Scientist: The target is 5-hydroxyisourate hydrolase from Hyphomicrobiales.

Target sequence: MAGLSTHVLDTSNGLPAPGLKIELWSGDGKNLLNEAVTNQDGRTDVPLLSADDASDGFYEIKFFAGDYLTGRGEEDAFYDVISIRFRFDTGRPHHHIPLLLSPFGYSTYRGS

Starting minibinder: SRKEEIAARVALRLFKAEGFDEEFIRRSIRDFQREYAGYPFRSALRMAAWMVEFLAKRAGLDDYTVTYEEVDPNQ

In silico complex, binder last:
Amino acid sequence: MAGLSTHVLDTSNGLPAPGLKIELWSGDGKNLLNEAVTNQDGRTDVPLLSADDASDGFYEIKFFAGDYLTGRGEEDAFYDVISIRFRFDTGRPHHHIPLLLSPFGYSTYRGS
Amino acid sequence: SRKEEIAARVALRLFKAEGFDEEFIRRSIRDFQREYAGYPFRSALRMAAWMVEFLAKRAGLDDYTVTYEEVDPNQ
């Protein structure tokens, strides 16, 4: 069954980004579906969306990058919240959407 | 270089977490480093993004779409 997971890595040092808050929202932005904080490996302990709750359509992941960057010593973090809107397809076995984070840039992709 | 070390560390962690064989990942990273030797990557982030895409292609994953955004910190 398909589920949704993420993995946050800090590209300033090549290590995981622990303690980063994440929210999952419905595609219309009206319903908060889940929230989590990244663990020491930069992942969440539980999938952001379980296979039982998943449906076809758009979702939005909000990464609270500004709070993370400020917490590690950035005084005036450039990012506040990084939002990724994506299409979930229940026909696929998994949706893994990592975030590679730098103070002035980020990258994301759909992994398997 | 520092960018290379960071990018390789990121790519290794990502693909190991996805269950790929570590020796395959390390060989692919070395191949990337040889192919892009001397290329003037602007940042570790950009190099990591290109490396992830390179590895995905080597693994036969044709539906990976890598997106990135970078801002010049001197702007």
């Amino acid at each position: 069954m398909a589920g949704l997971s993420t993995h946050v890595l800090d590209t300033s040092n090549g290590l995981p980004a622990p303690g980063l808050k994440i929210e999952l929202w419905s595609g219309d932005g009206k319903n908060l579906l889940n929230e989590a904080v990244t663990n020491q490996d930069g992942r969440t302990d539980v999938p952001l969306l379980s296979a039982d709750d998943a449906s076809d359509g758009f979702y939005e992941i909000k990464f609270f990058a500004g709070d993370y960057l400020t917490g590690r010593g950035e005084e005036d973090a450039f990012y506040d919240v990084i939002s990724i809107r994506f299409r979930f397809d229940t026909g696929r076995p998994h949706h893994h959407i990592p975030l590679l984070l730098s103070p002035f840039g980020y990258s994301t992709y759909r992994g398997s | 270089s520092r960018k290379e070390e960071i990018a390789a560390r990121v790519a290794l962690r990502l693909f190991k977490a996805e269950g790929f064989d570590e020796e395959f990942i390390r060989r692919s990273i070395r191949d990337f480093q040889r192919e892009y030797a001397g290329y003037p990557f602007r940042s570790a982030l950009r190099m990591a993004a290109w490396m992830v895409e390179f590895l995905a292609k080597r693994a036969g994953l044709d539906d990976y779409t890598v997106t990135y955004e970078e801002v010049d910190p001197n702007q």

All structures and binding outcomes here are computed, not measured.

What does E18L+E70S do in the binder?

Colleague: Predicted binding is about the same, so neither replacement is kept. In the binder's first helix, Leu18 still lies against target His96 but cannot hydrogen-bond to it as Glu18 does. On the binder's strand, Ser70 only grazes target Gly105, which Glu70 packs against.

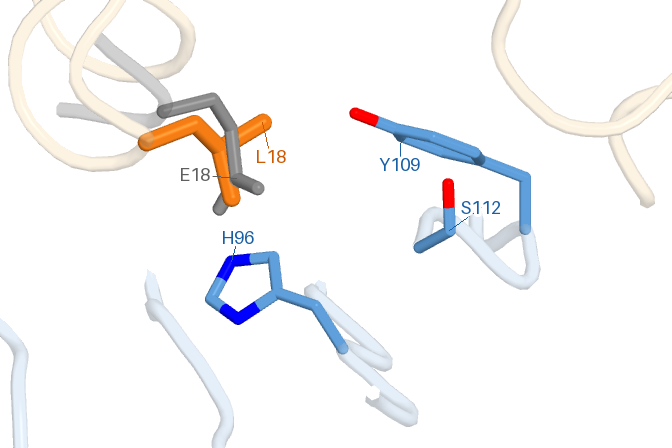
E18L is shown with target His96, Tyr109 and Ser112, with the old side chain gray, the new one orange and target residues blue. Dashes in these pictures mark polar contacts in a single prediction; the discussion ignores those that don't recur across predictions.

Scientist: What about R13L?

Colleague: It is predicted to improve binding and becomes the running best. Both side chains reach from the first helix to target Leu9 and Pro16, and leucine probably suits that nonpolar patch better than charged arginine. Binder Arg2 also gains a hydrogen bond to the backbone of target Ser12.

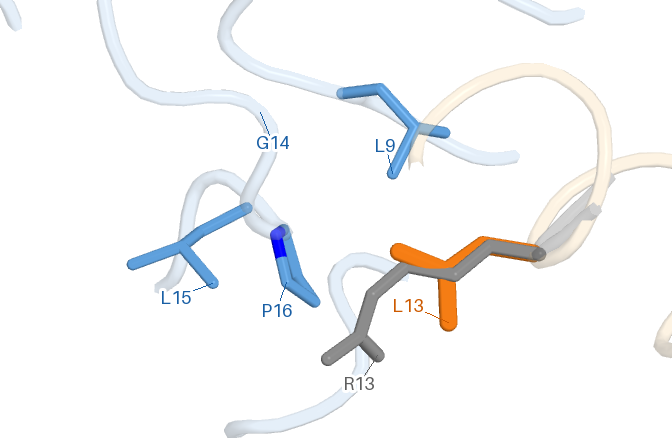
R13L is shown with target Leu9, Gly14, Leu15 and Pro16.

Scientist: And L14F, next door?

Colleague: That variant is predicted to bind worse and is dropped. Leu14 nestles among target His7, Leu9, Pro98, Leu100 and Tyr109. Phenylalanine picks up His96 but loses His7 and Leu100, suggesting that a flat ring fits less well. Binder Asp63 also loses its salt bridge to target Arg110.

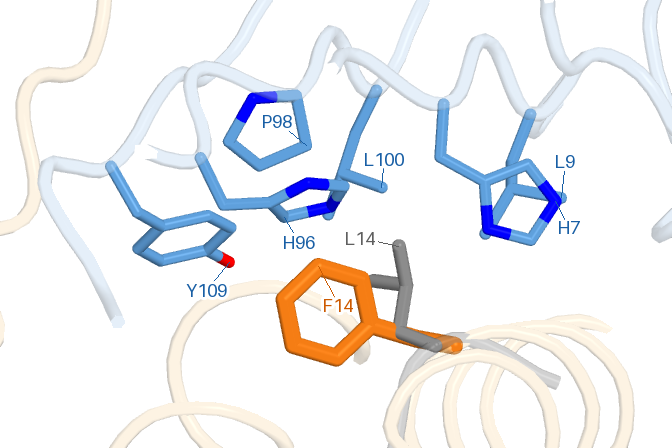
L14F is shown with target His7, Leu9, His96, Pro98, Leu100 and Tyr109.

Scientist: How does E69P fare?

Colleague: Predicted binding hardly changes, and the running best stands. Glu69, on the strand, packs against target Tyr106 and hydrogen-bonds to both its backbone and side chain. Proline, which has no backbone NH, keeps only a light touch. New hydrogen bonds from binder Glu18 and Tyr64 to target Ser112 may compensate.

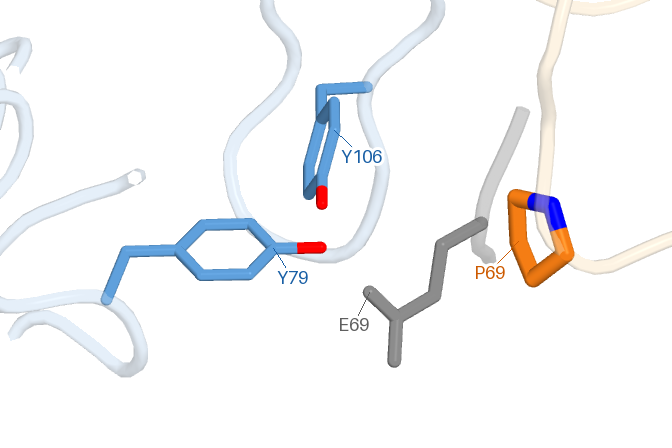
E69P is shown with target Tyr79 and Tyr106.

Scientist: What happens with I6P+T65N?

Colleague: The pair is predicted to bind better, so both join R13L in the running best. In the first helix, Ile6 packs against target Thr11, Asn13 and Gly14, which Pro6 merely brushes. Loop residue 65 stays marginal, near target Thr108 and Tyr109. Binder Tyr64 gains a hydrogen bond to target Ser112, but the contacts offer no clear explanation, and neither replacement can be credited alone.

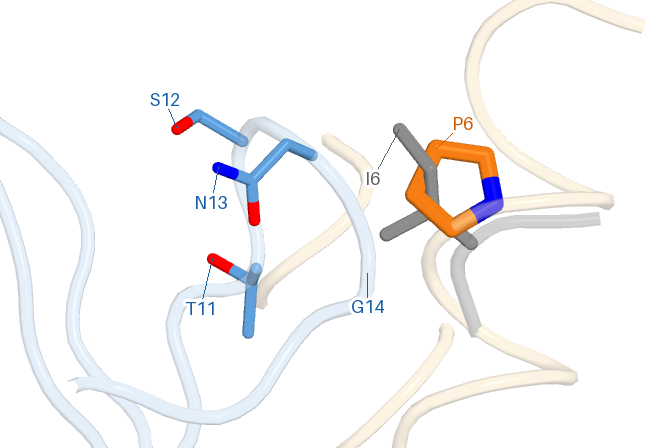
I6P is shown with target Thr11, Ser12, Asn13 and Gly14.

Scientist: And L45F?

Colleague: It is predicted to impair binding severely and is discarded. Leu45, in the third helix, rests on target Leu100, Gly105 and Tyr106. The ring reaches Thr11, Ser102 and Ser107 but leaves Leu100, while binder Tyr64 loses its hydrogen bonds to target Ser112. The extra bulk may shift how the binder sits.

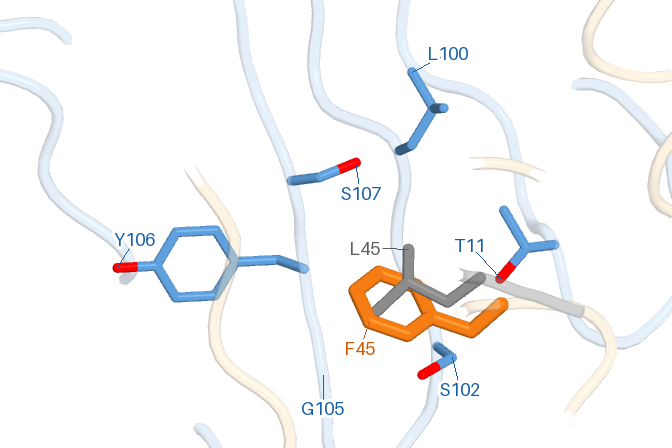
L45F is shown with target Thr11, Leu100, Ser102, Gly105, Tyr106 and Ser107.

Scientist: What about A49L, a turn along that helix?

Colleague: This variant is predicted to bind far worse, so alanine stays. Ala49 lightly touches target Leu100 and Ser107, whereas leucine skims only Ser107. Binder Tyr68 comes away from Ser107, and Tyr64 again loses its bonds to target Ser112. There may be little room here.

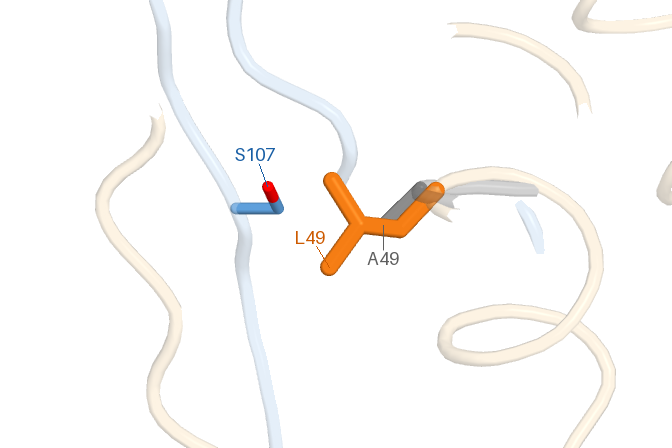
A49L is shown with target Ser107.

Scientist: And A49R?

Colleague: Binding is again predicted to be far worse, and it is dropped. Arginine makes the same faint contacts as alanine, finds no target partner for its charge, and the Tyr64 bonds disappear. With nonpolar and charged side chains faring alike, size seems the likelier problem.

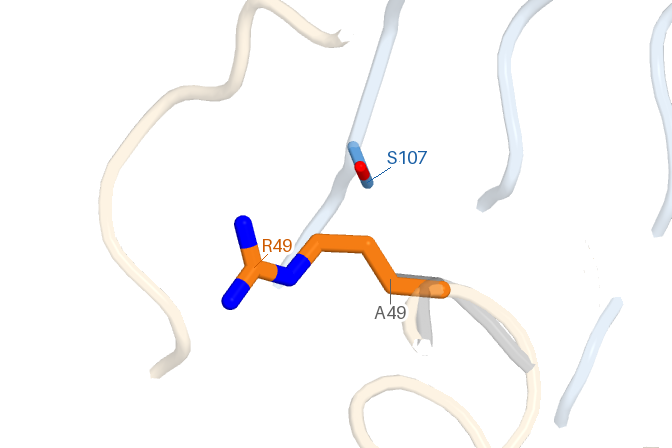
A49R is shown with target Ser107.

Scientist: What does E69D do?

Colleague: It is predicted to impair binding greatly and is not kept. Aspartate retains the backbone hydrogen bond and packing with target Tyr106, so the local contacts don't explain it. Elsewhere, binder Glu18 loses a bond to the backbone of target Ser112 and gains one to His96. Aspartate's general reluctance to form strands might contribute.

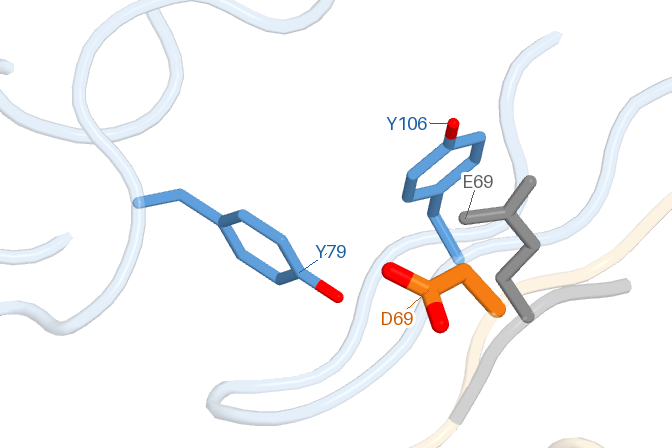
E69D is shown with target Tyr79 and Tyr106.

Scientist: How about E69H?

Colleague: Histidine is predicted to improve binding and enters the running best. It too keeps the backbone bond and packing with target Tyr106. Its largely uncharged ring may suit the tyrosine better than a carboxylate does, though that is an inference. Binder Leu14 regains contact with target Tyr109, but that also happens with E69D.

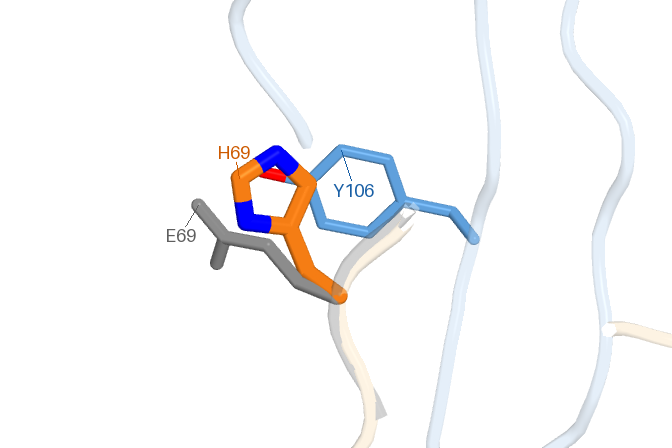
E69H is shown with target Tyr106.

Scientist: And V66Y?

Colleague: The variant is predicted to bind much worse, so valine remains. Either side chain packs against target Tyr109 from the loop before the strand. With tyrosine, however, binder Glu18 loses its hydrogen bonds to target Tyr109 and Ser112, and binder Leu14 leaves target Leu100. The ring plausibly crowds this area.

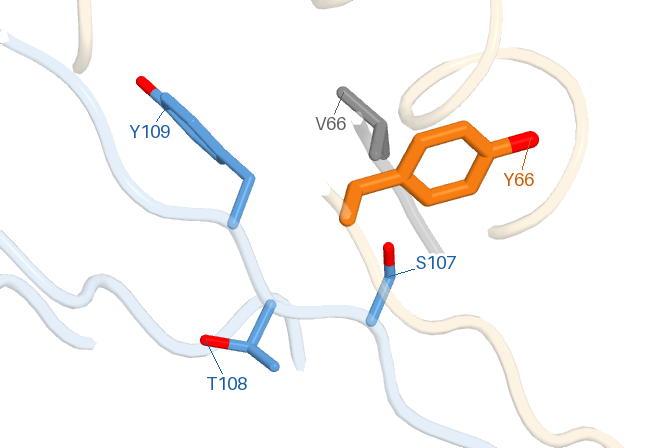
V66Y is shown with target Ser107, Thr108 and Tyr109.

Scientist: What about V71I?

Colleague: Predicted binding is essentially level, and the running best is unchanged. Just past the strand, Val71 packs against target Phe78 and makes a backbone hydrogen bond with Phe104. Isoleucine, also branched and nonpolar, preserves both and adds packing on Phe104 without evident benefit.

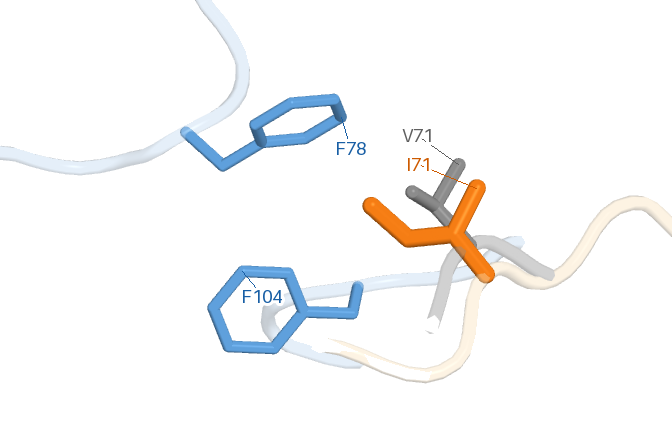
V71I is shown with target Phe78 and Phe104.

Scientist: How does A49Y fare?

Colleague: It is predicted to impair binding heavily and is set aside. Tyrosine trades alanine's light contact with target Leu100 for one with Tyr109, still grazing Ser107. Binder Leu14 pulls away from target His7 and Leu100. Like leucine and arginine, it appears too large for the space.

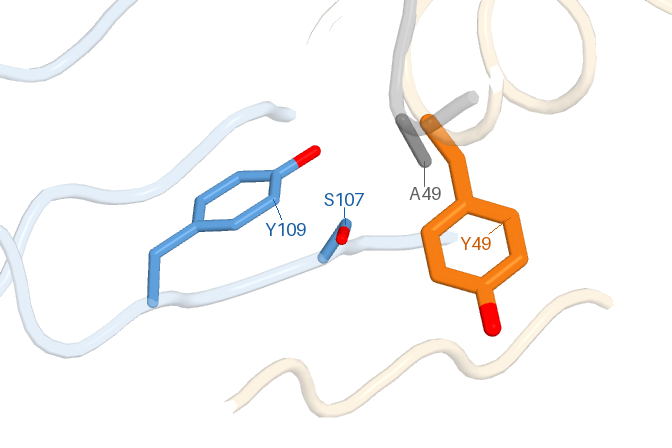
A49Y is shown with target Ser107 and Tyr109.

Scientist: And V71T?

Colleague: Threonine is predicted to bind far worse, so Val71 stays. Packing on target Phe78 and the backbone bond to Phe104 both vanish, leaving a glancing contact with Phe104. Threonine is shaped like valine but swaps a methyl for a hydroxyl, so this aromatic patch seems to need a nonpolar partner.

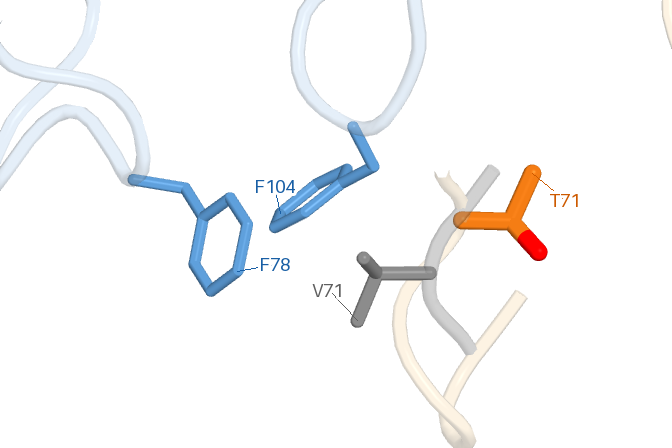
V71T is shown with target Phe78 and Phe104.

Scientist: What happens with A48L+V52W?

Colleague: Together they are predicted to impair binding sharply, and neither is kept. In the third helix, Leu48 packs against target Leu100, which alanine only brushes, and Trp52 contacts target Tyr109 as valine does. Meanwhile, binder Val10 loses target Leu100, and binder Leu14 loses target His7 and Pro98. The added bulk may displace the first helix, though either replacement could be responsible.

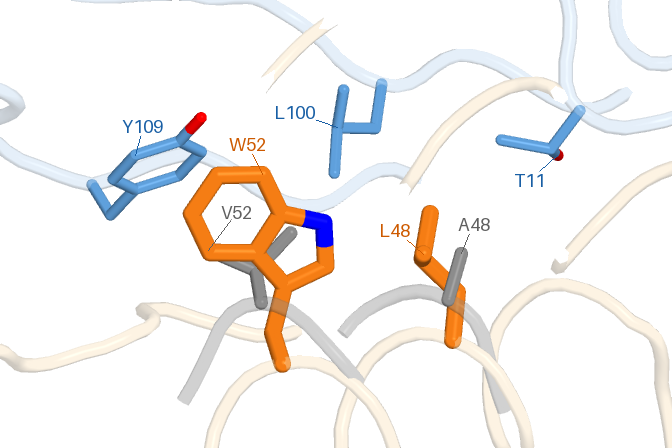
A48L+V52W is shown with target Thr11, Leu100 and Tyr109.

Scientist: And L45N?

Colleague: It is predicted to bind worse and is dropped. Asparagine hydrogen-bonds to target Thr11 and Ser107 and to the backbone of Leu100 and Ser107, but gives up leucine's packing on Leu100 and Gly105. Binder Thr67 also loses its bond to Ser107. The new bonds probably don't repay burying a polar group in leucine's place.

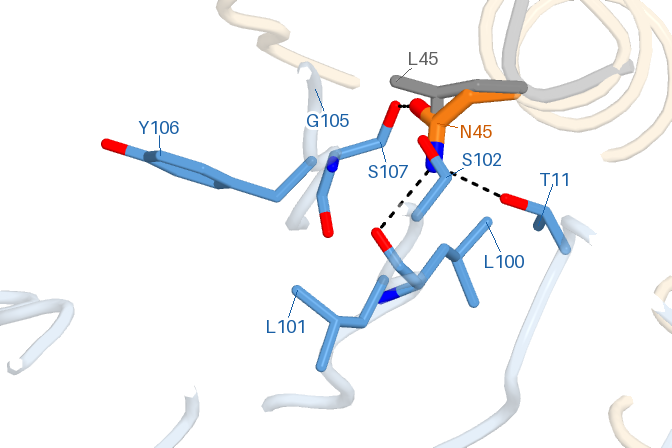
L45N is shown with target Thr11, Leu100, Leu101, Ser102, Gly105, Tyr106 and Ser107.

Scientist: Which design is best overall?

Colleague: The one carrying I6P+R13L+T65N+E69H. It is predicted to bind far better than the start, with a confidently modelled interface.

Its sequence is: SRKEEPAARVALLLFKAEGFDEEFIRRSIRDFQREYAGYPFRSALRMAAWMVEFLAKRAGLDDYNVTYHEVDPNQ

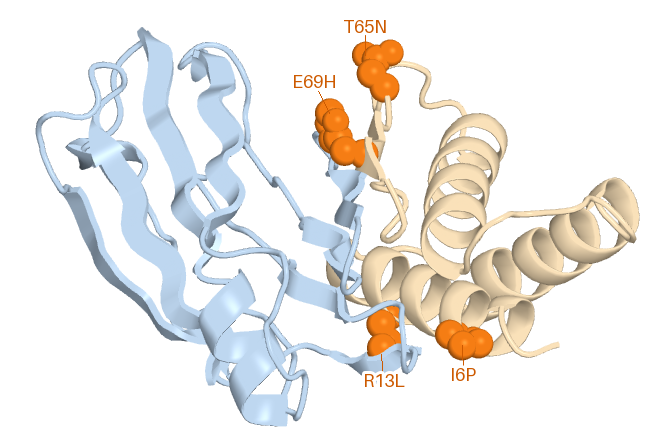
The final complex is shown with the target pale blue, the binder pale orange and side chains that differ from the start as orange spheres.

Scientist: What does this target want from a binder?

Colleague: The predictions favor compact nonpolar side chains on the helices. Binder Val10, Leu13 and Leu14 cover the surface around target Leu9, Pro16, Pro98 and Leu100, while Leu45 meets Leu100 and Tyr106. Binder Val52, Tyr64 and Val66 gather around target Tyr109.

They also favor backbone pairing of binder residues 67, 69 and 71 with target Thr108, Tyr106 and Phe104, with histidine at 69 and valine or isoleucine at 71, against target Phe78. Polar links remain from binder Glu18 and Tyr64 to target Ser112, and from binder Asp63 to target Arg92, though their individual worth is unsettled.

In the binder, the predictions argue for keeping alanine at 49 and avoiding aromatic rings at 14, 45 and 66, joint enlargement of 48 and 52, aspartate at 69, and polar side chains at 45 and 71.